# Fitting a helical minibinder to holo-[acyl-carrier-protein] synthase

A β-sheet face poses a chemical problem: its nonpolar side chains favor burial, while nearby hydroxyls and backbone groups need hydrogen bonds from either water or a partner. Here that surface belongs to holo-[acyl-carrier-protein] synthase from Actinomycetes, and the partner is a 71-residue minibinder. All structures and binding effects described here are computed, not measured.

Target: MLGIDFISVRRIERLCGREWYRRFWFTDAELERLRAMPDPGESCAAAVAMKEAVMKASGRGFRQGVRPTMVTLDWSTSGSPRASLGGRRFAITATHSDGYALAAALDLGGAR

Starting binder: QKSLAESPNKNIDKFYKSAKKSFGVELDSDSVKKLKKAVEKIIKENPDPEEALEAIAKLILEYFEKALEKQ

The binder lays helices 1 and 3 against the target's strands. Each design is compared with the reference, the best design so far, which is initially the starting binder. Substitutions come in pairs, so their individual effects can only be inferred.

## S7->R and F64->M

Binder S7 hydrogen-bonds to the backbone of target D98 and rests against target Y100, while binder F64 grazes target L2. The pair is predicted to leave binding about unchanged and is set aside. Binder R7 keeps the hydrogen bond and M64 meets target L2, but binder F23 and L68 lose touch with that leucine, so gains and losses may cancel.

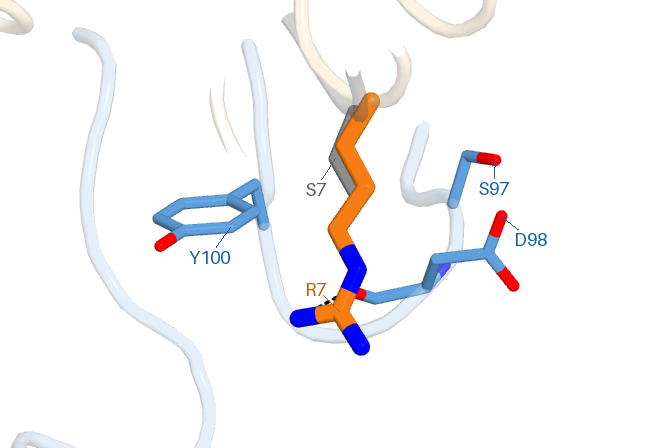
S7->R beside target S97, D98 and Y100, with the old side chain gray, the new one orange and target residues blue. Here and below, any dashes link polar atoms that lie close in one sampled model; the text counts only contacts that most of the models share.

## S7->V and L61->H

Binder S7, the partner of target D98 and Y100, changes along with binder L61, which covers target L2 and I4. This design is predicted to boost binding and becomes the reference. Binder V7 trades its hydrogen bond for nonpolar contact, and H61 keeps leucine's partners while bonding to the backbone of target L2. Histidine plausibly suits a spot where greasy side chains adjoin an available backbone group.

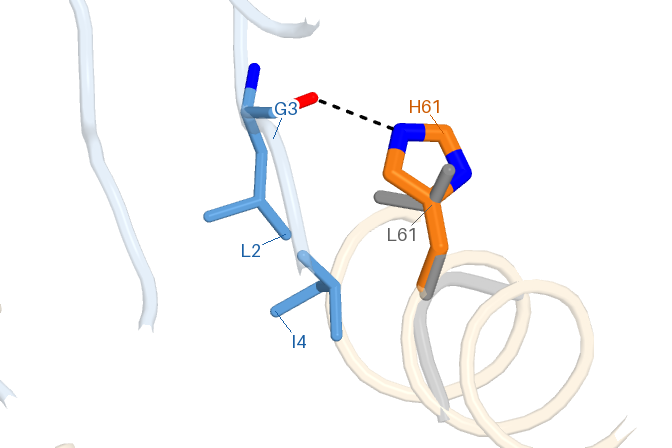
L61->H beside target L2, G3 and I4.

## F23->H and E65->I

Binder F23 spreads over target A91, T93, A104, A105 and L106, whereas binder E65 only brushes target L2. Replacing them is predicted to diminish binding sharply, and no reliable complex emerges. A polar imidazole may be costly to bury on this largely nonpolar patch.

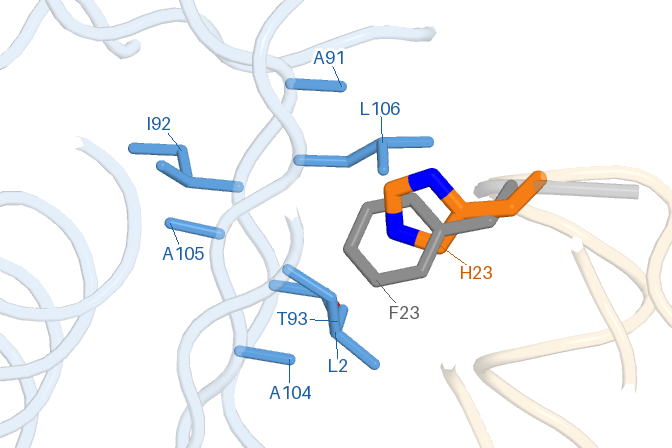
F23->H, overlaid on the reference pose, near target A91, T93, A104 and L106.

## P8->G and L68->F

Binder P8 touches target F6, and binder L68 touches target L2. Predicted binding holds steady, and the reference stays. Binder G8 has no lasting contact, while F68 reaches both target L2 and L106, perhaps compensating with its larger surface.

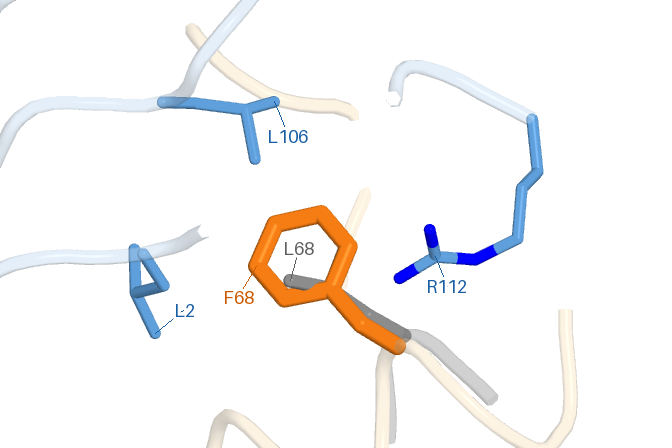
L68->F beside target L2, L106 and R112.

## H61->F and E65->D

Binder H61 bonds to the target L2 backbone and contacts target L2 and I4; binder E65 lies at the fringe of target L2. A large loss of binding is predicted, with no dependable placement of the binder. Phenylalanine cannot make histidine's hydrogen bond and aspartate favors helices less than glutamate, but neither explanation is isolated.

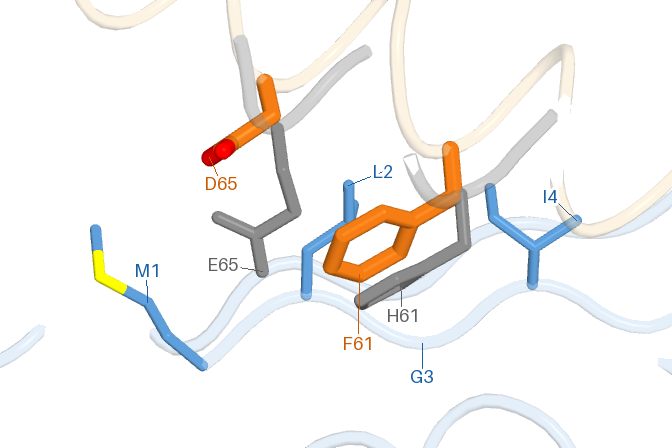
H61->F and E65->D near target M1, L2, G3 and I4.

## N11->R and L53->K

Binder N11 touches target F6 and Y100 and bonds to the target S97 backbone. Binder L53 sits against target F6, I7 and Y100. Together the substitutions are predicted to diminish binding. The new arginine bonds to the backbone of target S97 and Y100, and the lysine keeps leucine's neighbors, but binder E50 loses its salt bridge to target R11. Positive charge among these hydrophobic residues is a likely liability.

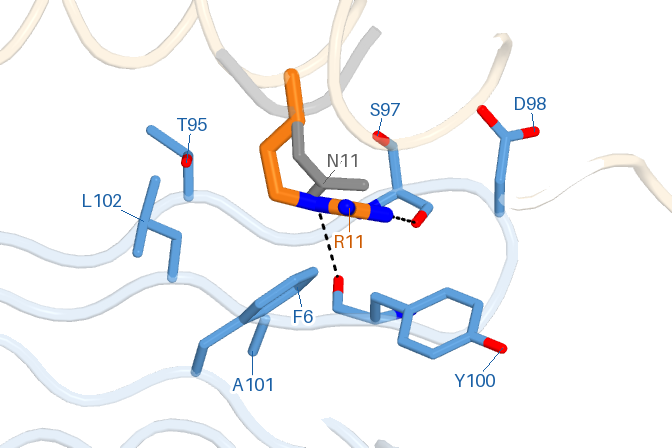
N11->R among target F6, S97, Y100 and L102.

## Q1->D and K14->A

Binder Q1 has no persistent target partner, while binder K14 lies along target T95 and S97 and bonds to the target H96 backbone. The design is predicted to diminish binding greatly. Binder D1 is also out of contact, and A14 retains only target T95, suggesting that lysine's reach and hydrogen bond matter.

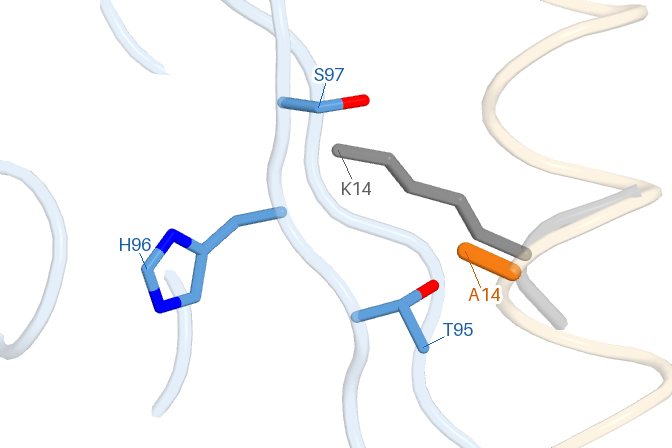
K14->A beside target T95, H96 and S97.

## F23->R and L53->M

Binder F23 covers the patch around target A104 and L106, and binder L53 meets target F6, I7 and Y100. Predicted binding falls steeply, and the model cannot settle on a pose. Methionine is the milder chemical change, so arginine's charge on a nonpolar patch is the stronger suspect.

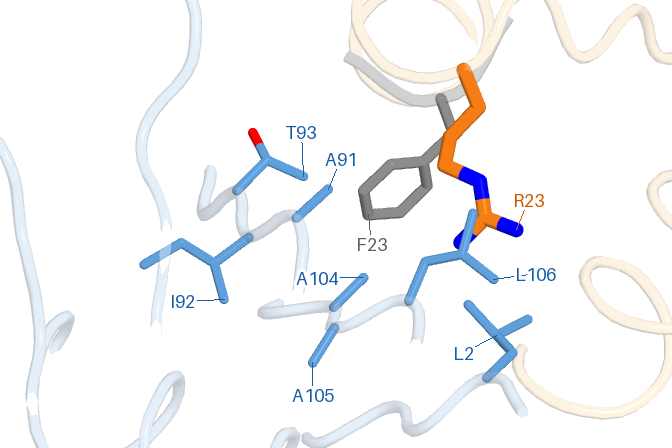
F23->R, overlaid on the reference pose, near target A91, T93, A104 and L106.

## F23->T and L68->Y

Binder F23 leaves the same patch, this time alongside binder L68, a neighbor of target L2. These substitutions are predicted to diminish binding severely, leaving the complex uncertain. Threonine may be too short and polar to cover the patch, and tyrosine brings another hydroxyl to a hydrophobic area.

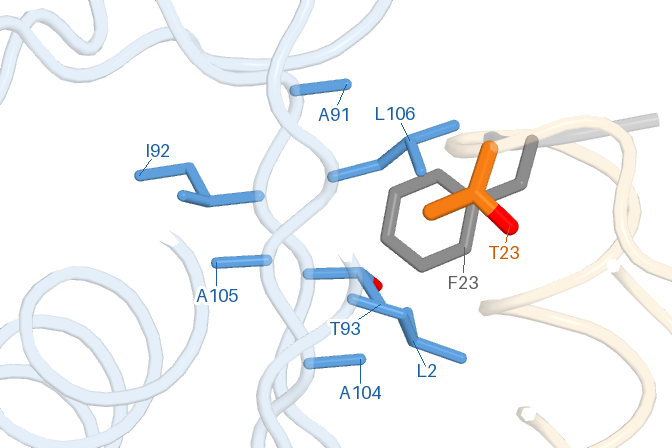
F23->T near target A91, T93, A104 and L106.

## F15->Y and L53->E

Binder F15 nestles against target I4, L102 and A104, and binder L53 against target F6, I7 and Y100. The pair is predicted to diminish binding. The binder adopts a different pose, with Y15 against target R11 and L15, and E53 in a salt bridge with target R14. The original hydrophobic site probably accommodates the added hydroxyl or charge poorly.

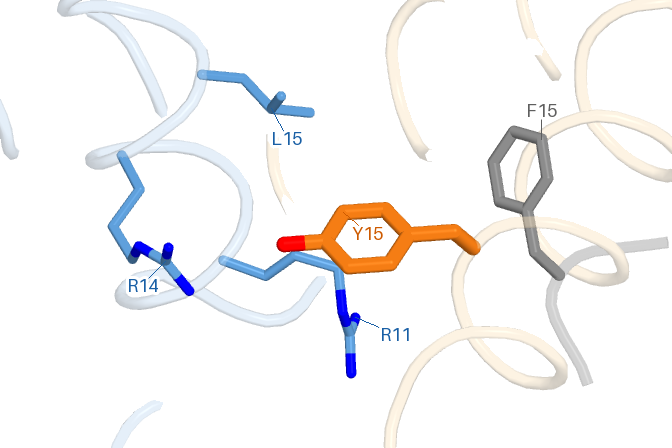
F15->Y near target R11, R14 and L15, with the old binder overlaid on the new pose.

## S18->F and L53->M

Binder S18 hydrogen-bonds to target T93, and binder L53 adjoins target F6, I7 and Y100. Binding is predicted to drop substantially. Binder M53 keeps those partners, whereas F18 gives up the hydrogen bond and leans on target T95. A small hydroxyl may suit this threonine-lined stretch better than a ring, though methionine could contribute to the loss.

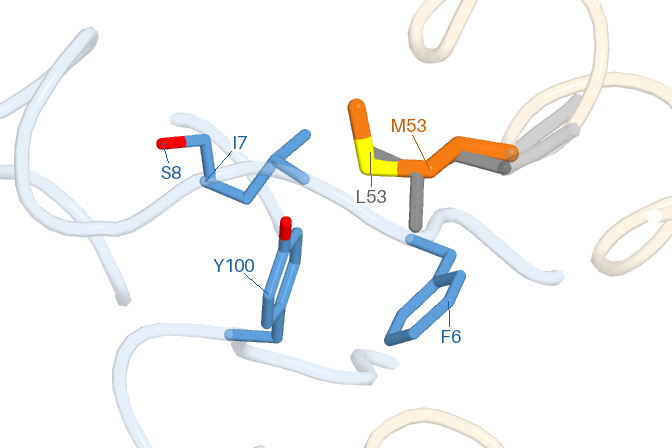
L53->M beside target F6, I7, S8 and Y100.

## K10->E and F15->R

Binder K10 forms a salt bridge with target D98, and binder F15 covers target I4, L102 and A104. This combination is predicted to diminish binding drastically and yields no trustworthy pose. Either change could be responsible: glutamate would face a like charge, and arginine would enter a hydrophobic site.

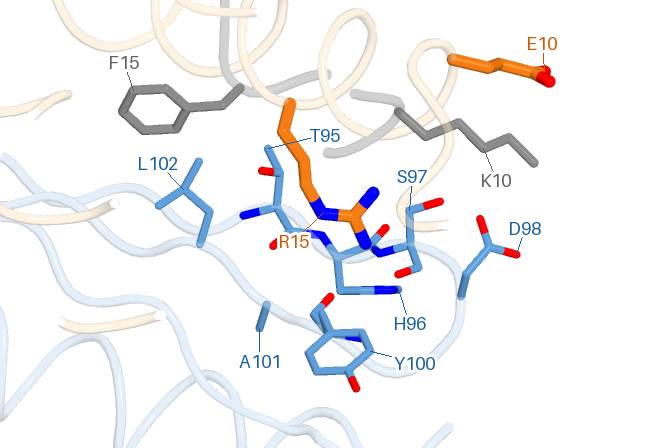
F15->R and K10->E, overlaid on the reference pose, near target S97, D98, Y100 and L102.

## A57->K and L68->H

Binder A57 sits close to target I4 and D5, and binder L68 contacts target L2. The prediction is for much weaker binding, without a well-defined complex. Lysine may not fit the space alanine occupies, and histidine offers a more polar surface than leucine.

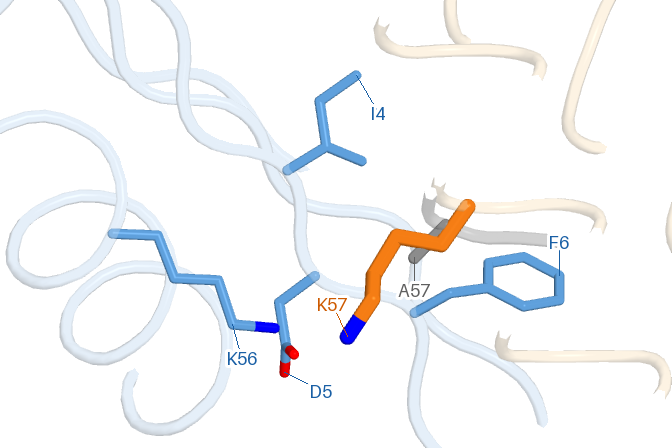
A57->K near target I4, D5, F6 and K56.

## P8->L and F23->L

Binder P8 rests on target F6, and binder F23 spans target A91, T93, A104, A105 and L106. The design is predicted to boost binding greatly and becomes the reference. Binder L8 reaches target F6 and Y100, while L23 fits against target A91, I92, T93 and L106. Binder I12 and I60 also gain contact with target F6.

Unlike histidine, arginine or threonine, leucine keeps position 23 fully nonpolar, and removing proline may regularize helix 1. The gain belongs to the pair.

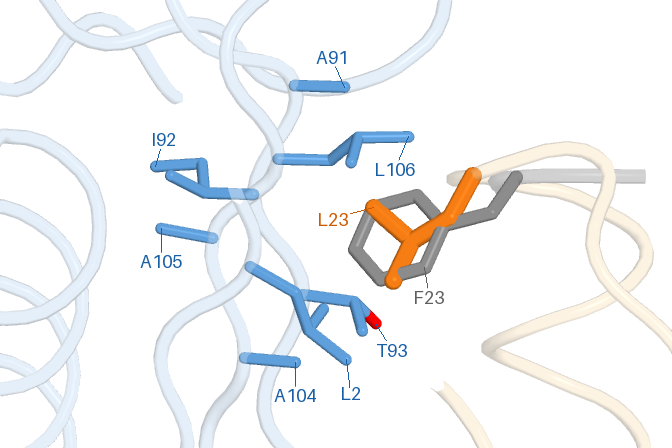
F23->L beside target A91, I92, T93 and L106.

## S22->K and H61->R

Binder S22 skims the target around P81 and T93, and binder H61 bonds to the target L2 backbone. Little change in binding is predicted, so the reference stands. Binder K22 lies against target T93, and R61 keeps contact with target L2 and I4 without the hydrogen bond. That bond therefore seems dispensable in this setting.

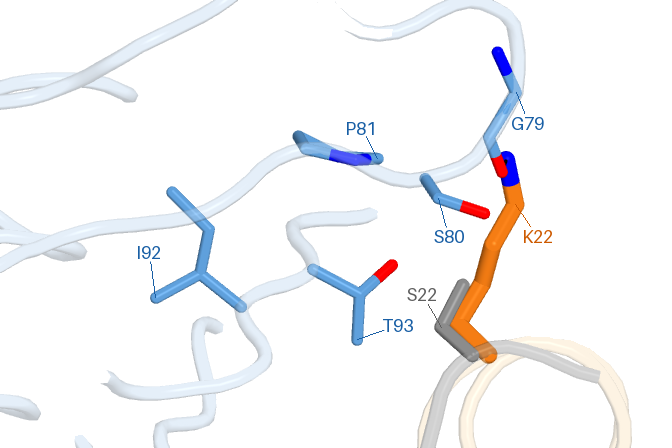
S22->K near target S80, P81, I92 and T93.

## N11->Y and S22->M

Binder N11 now touches target F6 and S97 and bonds to target T95 and the target Y100 backbone; binder S22 lightly contacts the region around target P81. The substitutions are predicted to diminish binding markedly. Binder Y11 bonds to target S97 and Y100, and M22 meets target P81 and T93. However, binder L8 loses target Y100 and binder I12 loses target F6, so the bulky ring may be displacing useful packing.

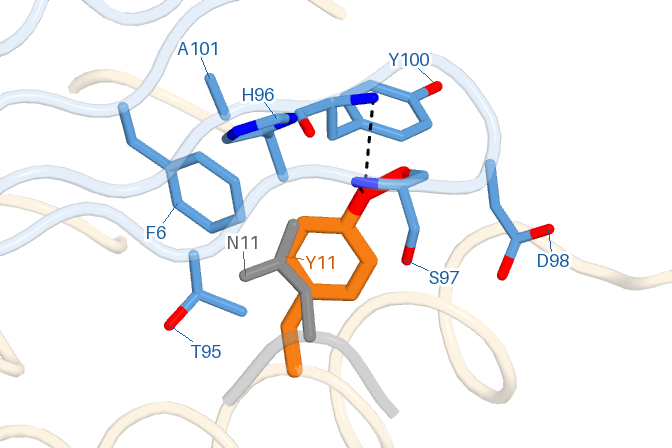
N11->Y among target F6, H96, S97 and Y100.

## N11->A and I60->L

Binder N11, with its hydrogen bonds to target T95 and Y100, changes together with binder I60, which contacts target I4, F6 and L102. This pair is predicted to boost binding and is carried forward as the reference. Binder A11 touches only target F6, and L60 retains target I4 and L102. Meanwhile binder I12 gains target L102 and binder F64 gains target I4. A small, helix-favoring residue may let its neighbors settle, which fits the losses with arginine and tyrosine at position 11.

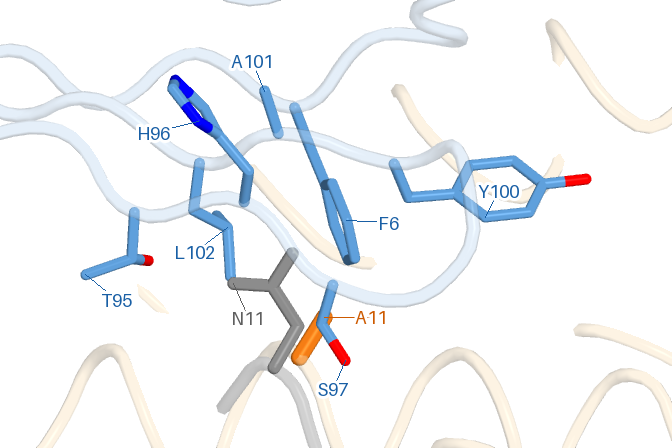
N11->A among target F6, T95, Y100 and L102.

## P49->E and L53->K

Binder P49 makes no sustained target contact, while binder L53 lies against target F6, I7, S8 and Y100. The design is predicted to diminish binding heavily. Binder E49 gains a hydrogen bond to target Y100, but K53 loses target I7 and S8, binder A11 and I12 lose target F6, and binder K10 loses its salt bridge. Lysine again seems poorly matched to this hydrophobic spot.

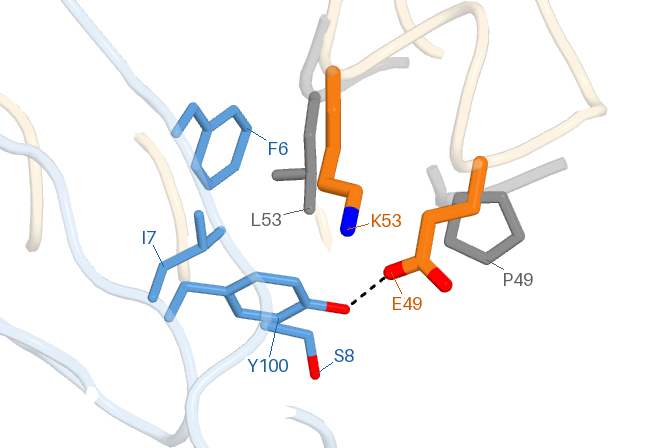
L53->K and P49->E beside target F6, I7, S8 and Y100.

## What this target wants from a binder

The best design carries S7->V, P8->L, N11->A, F23->L, I60->L and L61->H. It is predicted to bind far better than the starting binder, with a confidently modelled interface.

Final binder: QKSLAEVLNKAIDKFYKSAKKSLGVELDSDSVKKLKKAVEKIIKENPDPEEALEAIAKLLHEYFEKALEKQ

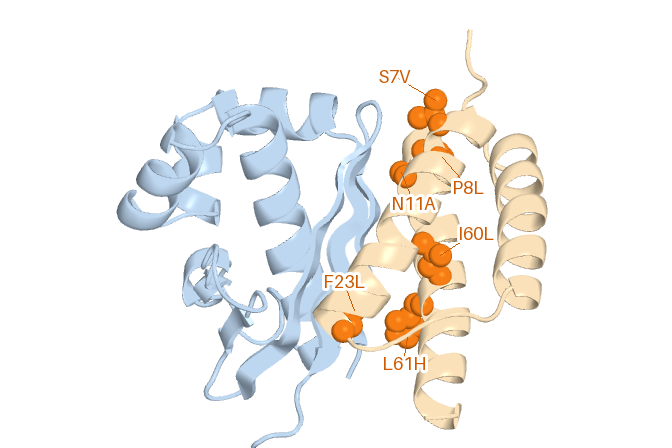
The final complex, with the target pale blue, the binder pale orange and side chains that differ from the start as orange spheres.

The predictions favor a hydrophobic core: binder L8, I12, F15, L53 and L60 over target I4, F6, Y100 and L102, with L23 near target A91 and L106. Position 11 fares best small, and position 68 accepts leucine or phenylalanine against target L2.

Around that core, they favor keeping binder K14 near target S97, S18 bonded to target T93, and the salt bridges from binder K10 to target D98 and binder E50 to target R11. Binder positions 7, 22 and 61 allow some variety, although the design with phenylalanine at 61 fares poorly.

They disfavor polar or charged replacements at binder positions 15, 23 and 53, where even methionine at 53 appears only in losing designs, and bulky residues at 11, 18 and 57. Because these lessons come from paired substitutions, those that recur across designs deserve the most trust.